The surface covered by the nanobody lay near the C-terminus of an ABM domain-containing protein from Leptospira, where a helical stretch led through a short loop into a β-strand. It presented a mixture of charged, polar and hydrophobic side chains. Every structure and outcome described here was computed, and none was confirmed by experiment.

Target sequence: MKQVGFFLPNDSIFKNSVPMIVVVSSYKVLEEKIEEFKKASQEMAKESTESEEGVLRLDVLQGDGDPGRFLFMEIYKNETARKQHLESPQFISWRRAVPEWFSQGSTSIQYIPVHIDFK

Starting nanobody: QVQLVESGGGLVQAGGSLRLSCAASGFTVSIDQTHWYRQAPGKEREWVAAIIISSGKTHYADSVKGRFTISRDNAKNTVYLQMNSLKPEDTAVYYCNVLGEVSPYRDEDYWGQGTQVTVSS

The predicted pose of the binder on its target:
Amino acid sequence: MKQVGFFLPNDSIFKNSVPMIVVVSSYKVLEEKIEEFKKASQEMAKESTESEEGVLRLDVLQGDGDPGRFLFMEIYKNETARKQHLESPQFISWRRAVPEWFSQGSTSIQYIPVHIDFK
Amino acid sequence: QVQLVESGGGLVQAGGSLRLSCAASGFTVSIDQTHWYRQAPGKEREWVAAIIISSGKTHYADSVKGRFTISRDNAKNTVYLQMNSLKPEDTAVYYCNVLGEVSPYRDEDYWGQGTQVTVSS
């Protein structure tokens, strides 16, 4: 017998009940640190998607006309998975290194997915 | 506006102690992590310690492990760095760096202006 699950979530707490957490993070990196940032970010992203079931996607994107501009598209199973990622060894290692390479402060913005393809 | 204020620096003899504070305001939801960095004159900034707010887990650079303790005041957006058994090589400007939410949908990465620690022999 199937149990009727969570069909009618309370929208006022929707952030905690959303099945996925989508975050877009933006970084501006010092010109002389771009290659180091790319390498460190690729390593962190690869380890995260390979070792953390709750990290569904972690794309690292570079601005085509602005090579110091980076954008991470991060998809987590839920808020618990996002918090666990922030505690991971590879994230901590990345977080130790990269902030001194930024030319501006970083931002991360949460989104509600309207449509996501995992093809 | 978001503000980070480091305090607690000063002049201290080797073997002494200081407690640094990082007080954060303007974050409307939560702070995810606080990191301490330091920069000695003519040297690159180096990472010192971190606290993950949600779990309370702490991490330390090898050079300070066993001497420094990072902690948080649950009632305030304030993180402390207790520095014991201070050495002249701990002389630096200490900066806090915060990853935290400024709204329900936005996180930002902020630096404080720094507090000077001078350890005399």

Residues are numbered sequentially along each chain, without an antibody numbering scheme. Swaps always refer to the binder, and each candidate was compared with the working design, the best one so far. At the outset this was the starting nanobody, which could not be placed on the target with confidence.

The first candidate combined D32T in CDR1 with K57R in CDR2, where neither original residue had a known partner. It ranked lower. Its placement was also uncertain, so no contact could explain the drop.

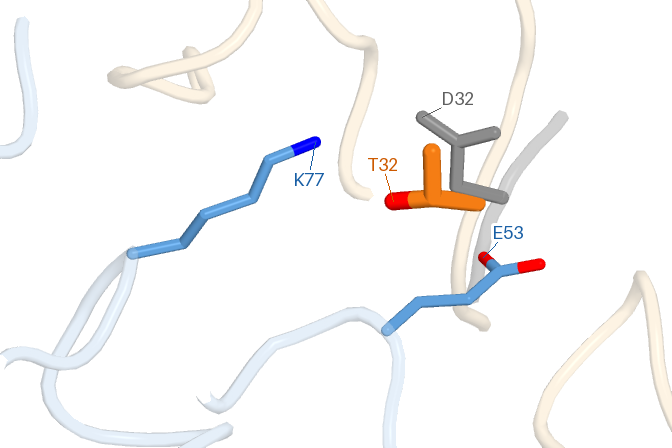
D32T near target Glu53 and Lys77, with the old binder laid onto the new pose, the old side chain in gray, the new one in orange and target residues in blue. In every panel, a dashed line is a polar contact in that particular model; some don't hold up in repeat predictions, and the text doesn't count them.

L99N and E108R changed two CDR3 residues with no established contacts. Predicted affinity fell, and the binder remained unplaced. Losing a hydrophobic side chain or reversing a charge could each have been responsible.

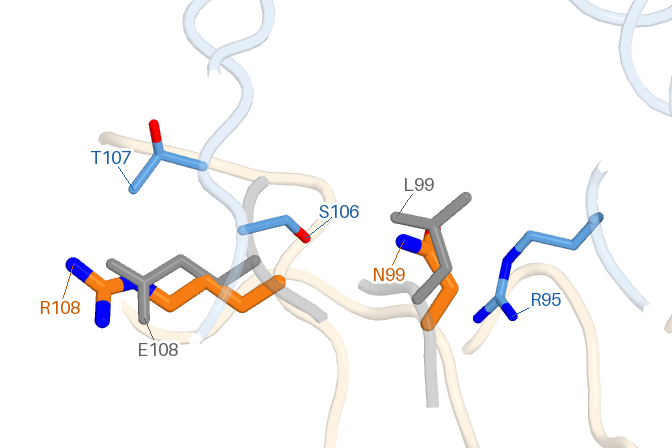
E108R and L99N, with target Arg95, Ser106 and Thr107.

Q33F in CDR1 came with S54D in CDR2, replacing polar residues whose partners were unknown. The candidate ranked about level with the start and was not kept. Binder Phe33 lay against target Phe91, and binder Asp54 just grazed target Lys83, but the aromatic pairing brought no evident net benefit.

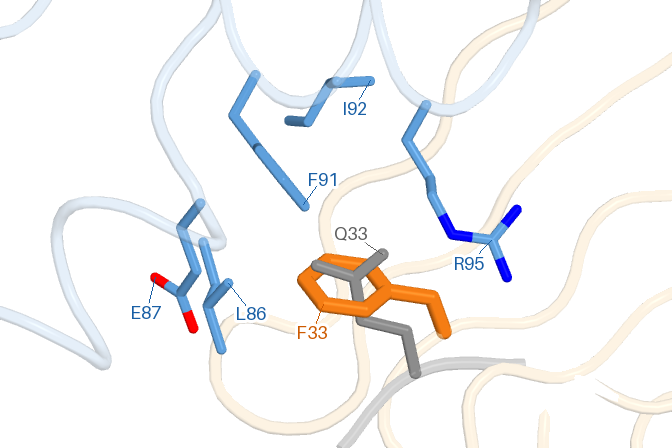
Q33F, with target Leu86, Phe91, Ile92 and Arg95.

S55Y put a large ring in place of a CDR2 serine that had no assignable contact. The swap was predicted to weaken binding. No dependable pose emerged to show why.

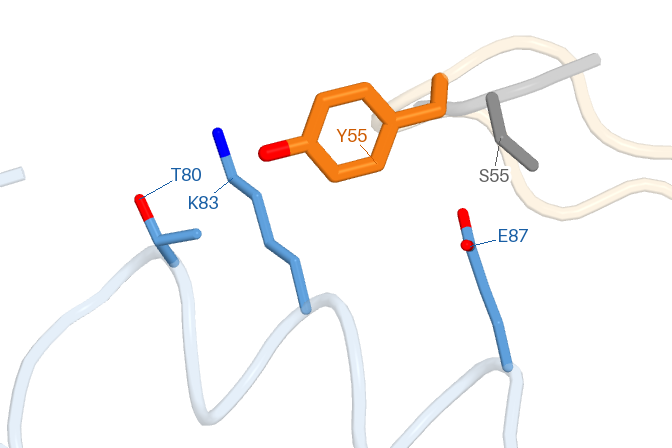
S55Y, with target Thr80, Lys83 and Glu87.

S55D made the same serine acidic, while L99S shortened the CDR3 leucine, likewise without a known partner. This pair was predicted to destabilize the complex. The interface stayed unresolved, and neither swap could be singled out.

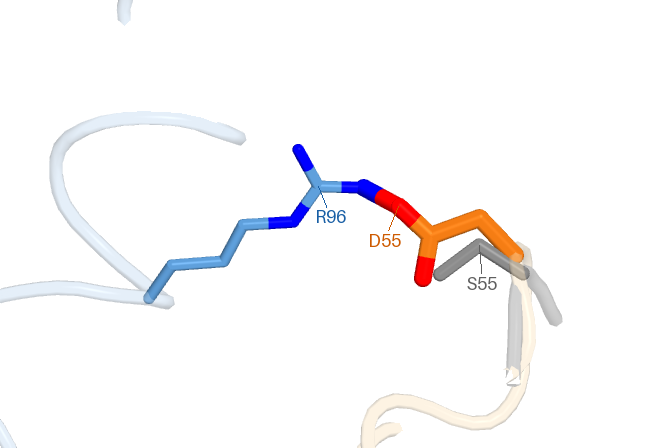
S55D and target Arg96, with the old binder laid onto the new pose.

S55A removed the serine's hydroxyl, and Y105D exchanged an as yet unplaced CDR3 tyrosine for an acid. The candidate ranked lower, again without a trustworthy pose. Large, acidic and small replacements for binder Ser55 had all accompanied losses, though only tyrosine was tried alone.

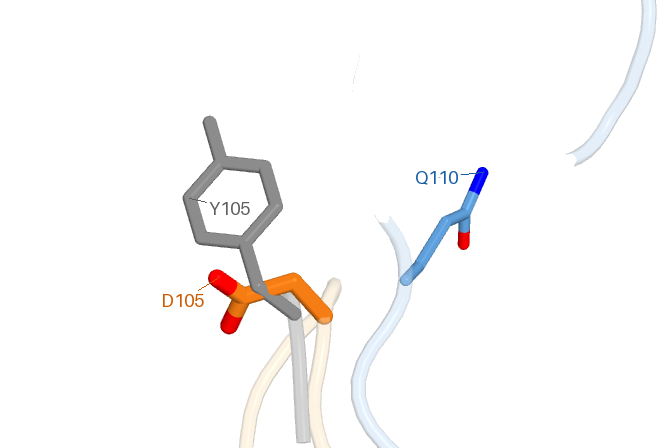
Y105D, with target Gln110.

Y105W and R106L made neighboring CDR3 positions, neither with defined contacts, more hydrophobic. This version was predicted to bind more weakly. The extra nonpolar surface did not settle the nanobody onto a site.

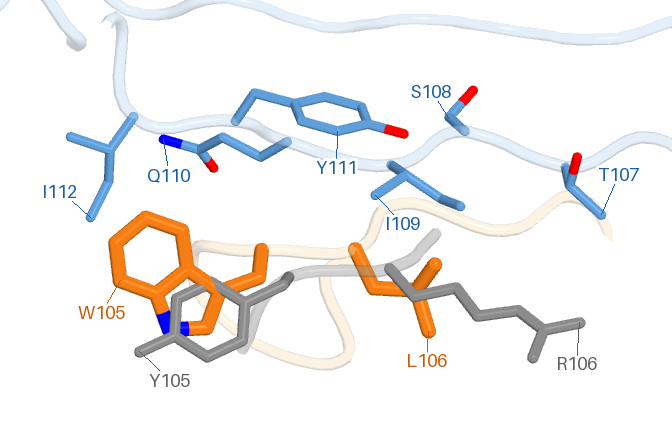
Y105W and R106L, with the target segment from Thr107 to Ile112.

I52H replaced a CDR2 isoleucine whose surroundings on the target were still undefined. Predicted affinity dropped. The position may have preferred an aliphatic side chain to a polar ring, but the pose was too uncertain to tell.

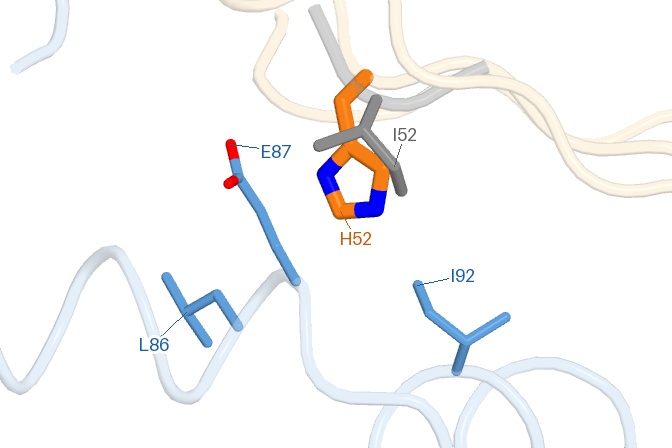
I52H, with target Leu86, Glu87 and Ile92.

E108S trimmed the CDR3 glutamate, which had no identified partner. Predicted binding was essentially unchanged, and the starting nanobody remained the working design. Binder Ser108 formed a hydrogen bond to the backbone of target Ser106, perhaps too modest an interaction to matter.

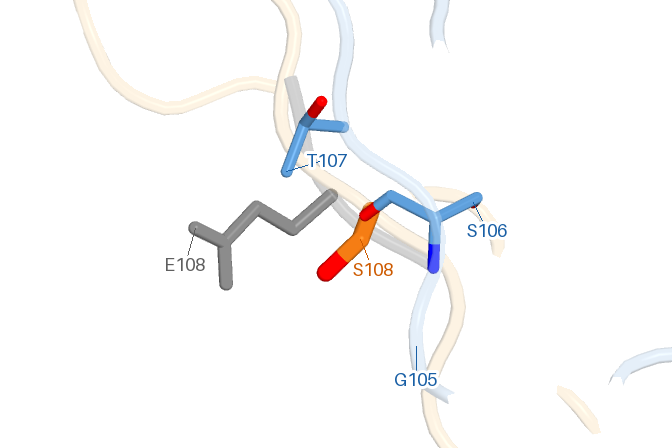
E108S, with target Gly105, Ser106 and Thr107.

V29G removed the side chain of a CDR1 valine with no known contact. The swap was predicted to stabilize the complex greatly, and the candidate became the working design. The nanobody now had a defined pose, with CDR3 along the target's strand, yet binder Gly29 made no consistent contact itself. The effect was presumably indirect: glycine allows backbone angles that branched valine resists, and may have let CDR1 adopt a more suitable shape.

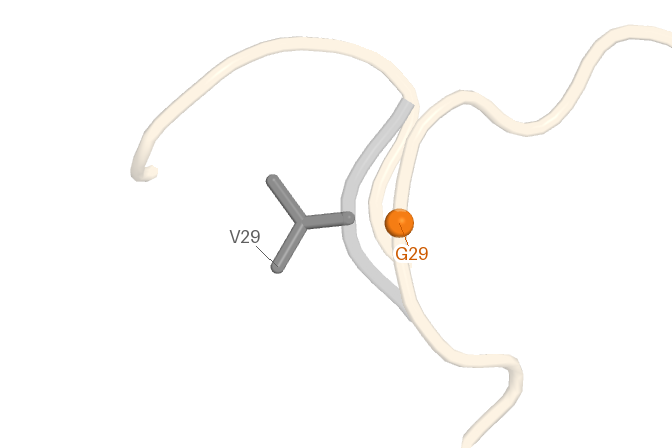
V29G, with no target residue near enough to be drawn.

Next came Y105G and D109M, both in CDR3. Binder Tyr105 had rested on target Gln110 and shared a main-chain hydrogen bond with it, while binder Asp109 had hydrogen-bonded to the backbone and side chain of target Ser106. Predicted affinity rose sharply, and both swaps were carried forward.

Binder Gly105 kept the main-chain bond. Binder Met109 packed against target Arg95, Pro99 and Phe102 and paired its backbone with that of Ser106. Elsewhere, binder Ser55 gained a hydrogen bond to target Glu87, and binder Asn97 met target Pro99. A flexible, nonpolar methionine plausibly suited this patch better than an aspartate, which is costly to strip of water, although the two swaps were not separated.

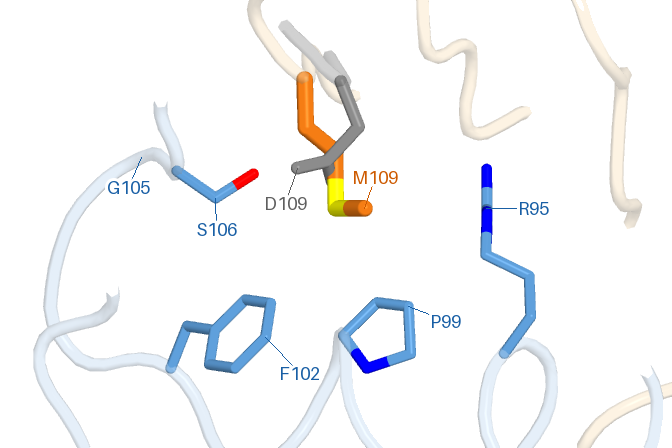
D109M, with target Arg95, Pro99, Phe102 and Ser106.

S30Q lengthened a CDR1 residue that made no lasting contact with the target. The ranking hardly moved, and the serine was retained. The glutamine found no steady partner either, as would be expected if it faced mostly solvent.

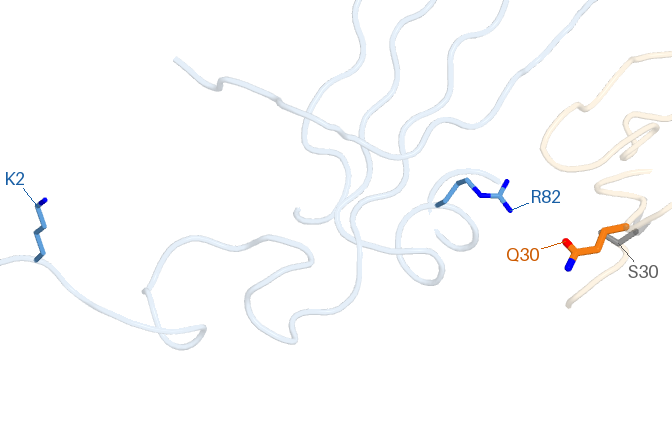
S30Q, with target Lys2 and Arg82.

D32N and Q33D together moved a negative charge one position along CDR1. Binder Asp32 had only brushed target Leu86, and binder Gln33 had hydrogen-bonded to that leucine's backbone. The pair was predicted to strengthen binding and entered the working design.

Binder Asn32 now packed against Leu86, and binder Asp33 formed a salt bridge with target Arg95. That arginine also gained a hydrogen bond with the backbone of binder Asn97 and packing from binder Leu99. The bond to target Glu87 passed from binder Ser55 to Ser54, while binder Met109 gave up its contact with target Pro99 and its main-chain pairing with target Ser106. Moving the charge from beside a leucine to beside an arginine was the likely advantage, though neither swap was tested alone.

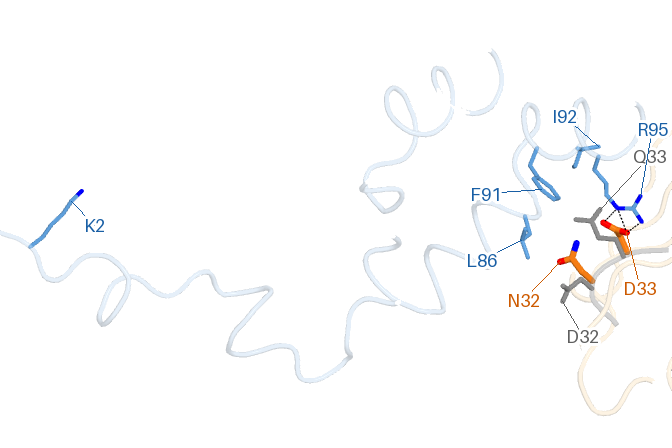
Q33D and D32N, with target Leu86, Phe91, Ile92 and Arg95.

D33N and E108Q turned two acids into amides. Binder Asp33 had held the salt bridge to target Arg95, whereas binder Glu108 had made only glancing contact with target Ser106 and Thr107. The candidate was predicted to bind more weakly. Asn33 still hydrogen-bonded to Arg95, and Gln108 bonded to Thr107. Binder Met109 regained target Pro99 but left Trp94, and binder Asn32 and Leu99 lost their packing on Leu86 and Arg95, respectively. A neutral hydrogen bond was probably a poor substitute for the charged pair, though E108Q may have contributed.

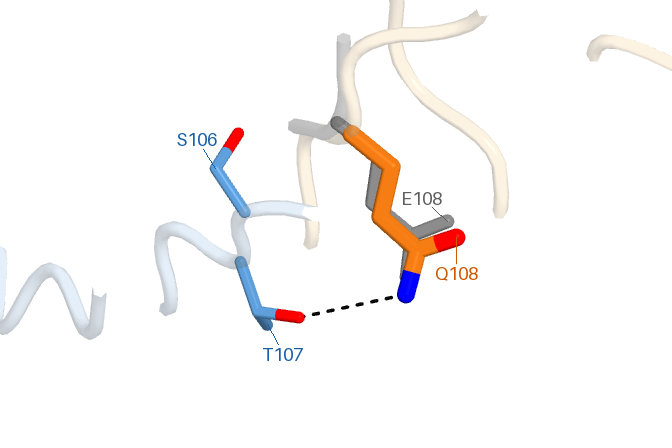
E108Q, with target Ser106 and Thr107.

N32V replaced the asparagine lying on target Leu86, and G105L added a side chain to the glycine bonded to the main chain of target Gln110. Predicted affinity held about steady, so the working design stayed. Binder Val32 still touched Leu86, and binder Leu105 kept the backbone bond while packing on Gln110, but binder Ile52 slipped off target Ile92. Either both positions were tolerant or small effects canceled.

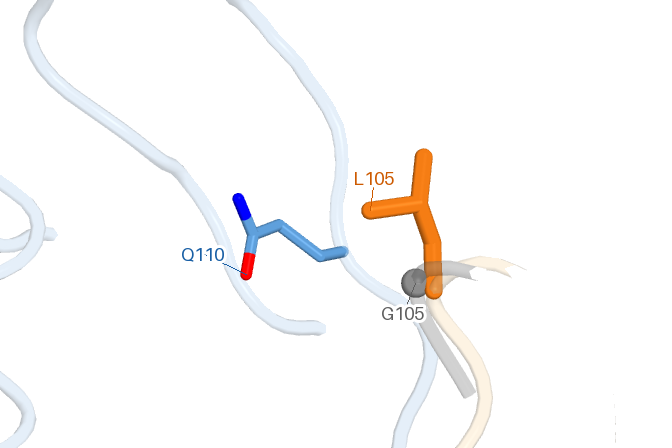
G105L, with target Gln110.

D33E lengthened the acid paired with target Arg95. It came with M109T, which replaced the methionine nestled among target Trp94, Arg95, Phe102 and Ser106. The combination was predicted to destabilize the complex severely.

The salt bridge survived, but binder Thr109 offered only hydrogen bonds to Ser106. Binder Asn32 lost target Leu86, and binder Asn97 lost target Pro99 and its backbone bond to Arg95. New contacts from binder Ser55 to target Glu87 and binder Glu108 to target Thr107 did not compensate. Threonine was probably too short and polar to cover the methionine's patch, and the longer acid may also have displaced its neighbors.

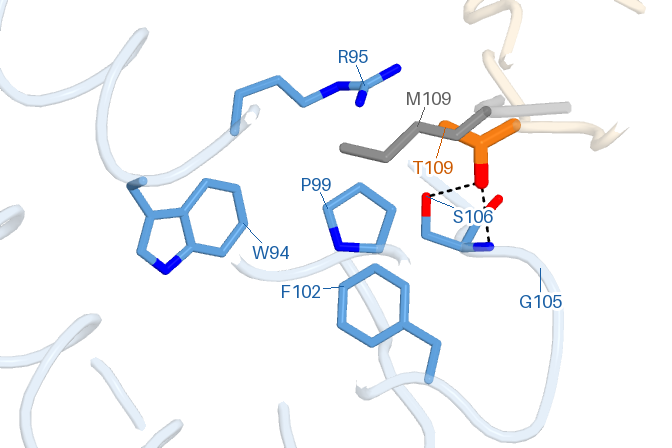
M109T, with target Trp94, Arg95, Pro99, Phe102 and Ser106.

G105S was a single swap at the glycine whose backbone bonded to target Gln110. It ranked about the same and was set aside. The serine preserved that bond and added some packing on Gln110. Tyrosine, glycine, leucine and serine had all made the same bond in this pose, suggesting that the main chain did most of the work here.

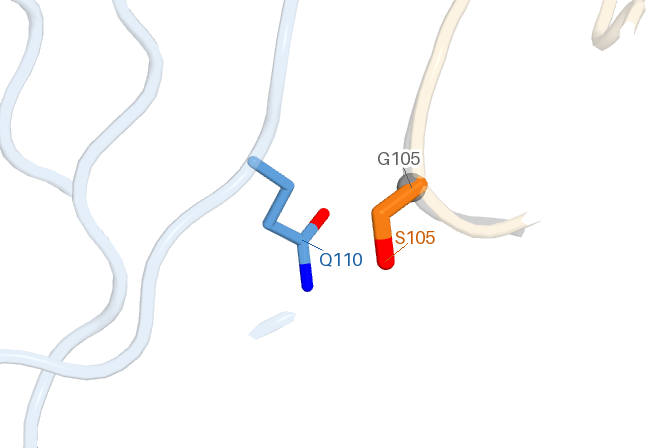
G105S, with target Gln110.

N97A shortened a CDR3 asparagine that had packed on target Pro99 and hydrogen-bonded to target Arg95 through both backbone and side chain. The swap was predicted to weaken binding. Alanine kept only the backbone bond, and binder Met109 shifted toward Pro99, away from target Trp94 and Ser106. The amide therefore seemed to help both by holding the arginine and by keeping the methionine seated.

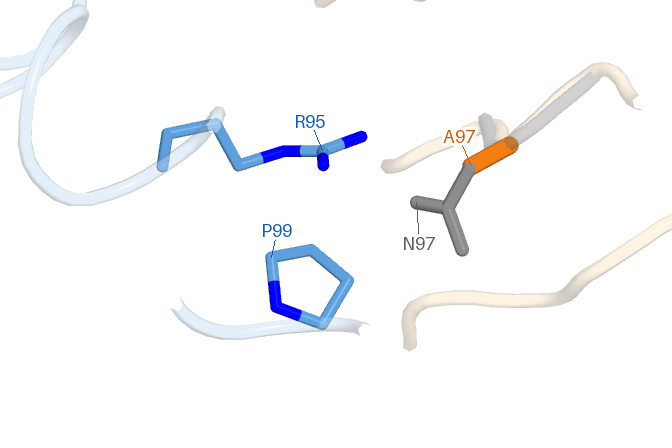
N97A, with target Arg95 and Pro99.

D33E appeared again, this time with I52W. Binder Asp33 had been paired with target Arg95, and binder Ile52 had lain against target Glu87 and Ile92. Predicted affinity fell steeply.

Glu33 kept the salt bridge and packed on Arg95, while Trp52 retained the isoleucine's partners and added packing and a hydrogen bond to the backbone of target Leu86. Binder Met109 recovered target Pro99 and its main-chain pairing with Ser106. However, binder Asn32 lost Leu86, binder His35 lost target Arg96, and the bond to Glu87 reverted from binder Ser54 to Ser55. The bulkier pair may have pushed the surrounding residues out of register. Glutamate at position 33 featured in both large losses but was never tested alone, so its share remained uncertain.

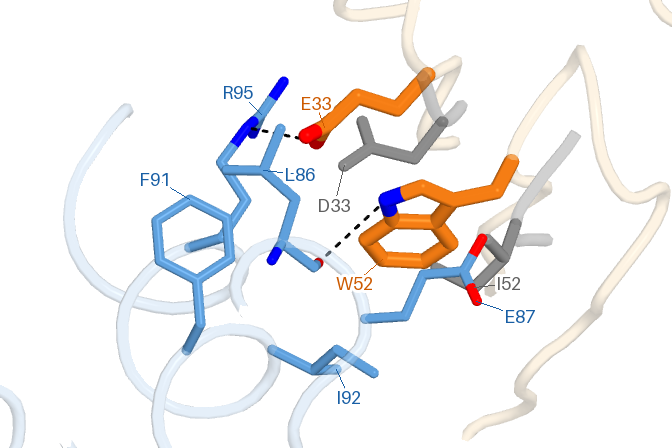
I52W and D33E, with target Leu86, Glu87, Phe91, Ile92 and Arg95.

The best design overall carried V29G, D32N, Q33D, Y105G and D109M. It ranked far higher than the start, and its interface was predicted with confidence.

Final nanobody: QVQLVESGGGLVQAGGSLRLSCAASGFTGSINDTHWYRQAPGKEREWVAAIIISSGKTHYADSVKGRFTISRDNAKNTVYLQMNSLKPEDTAVYYCNVLGEVSPGRDEMYWGQGTQVTVSS

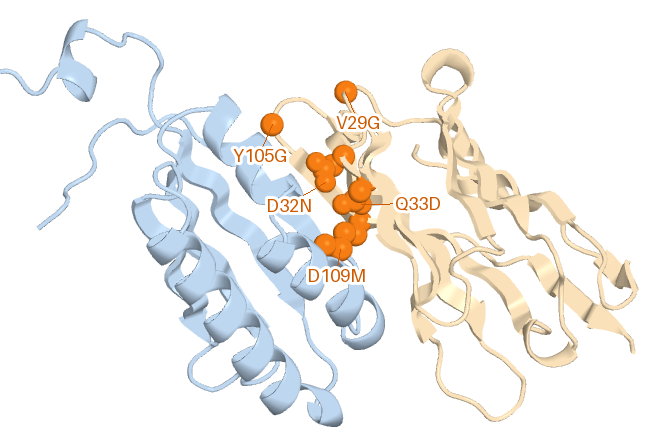
The whole final complex, with the target in pale blue, the binder in pale orange and side chains that differ from the start as orange spheres.

Taken together, the predictions favored a binder organized around target Arg95. That arginine was best met by a short acid at binder position 33, a hydrogen-bonding asparagine at 97, and packing from His35 and Leu99. A long, nonpolar side chain at 109 suited the adjoining patch at target Trp94 and Phe102, and glycine was favored at 29, apparently for loop shape.

Along the helical stretch, binder Asn32 covered target Leu86, Ile52 and His59 covered Ile92, and Ser54 bonded to Glu87. The framework took part too, with binder Tyr37 and Trp47 on target Arg96 and Trp111 on Pro99 and Glu100, although these were never varied. The strand was engaged through main-chain bonds from binder positions 105 and 107, supported by a salt bridge from binder Asp107 to target Arg82.

Binder positions 30 and 105 appeared tolerant. The predictions argued against trimming Asn97 and, less directly because the swaps came in pairs, against neutralizing or lengthening Asp33, putting a small polar residue at 109, or crowding position 52 with a large ring.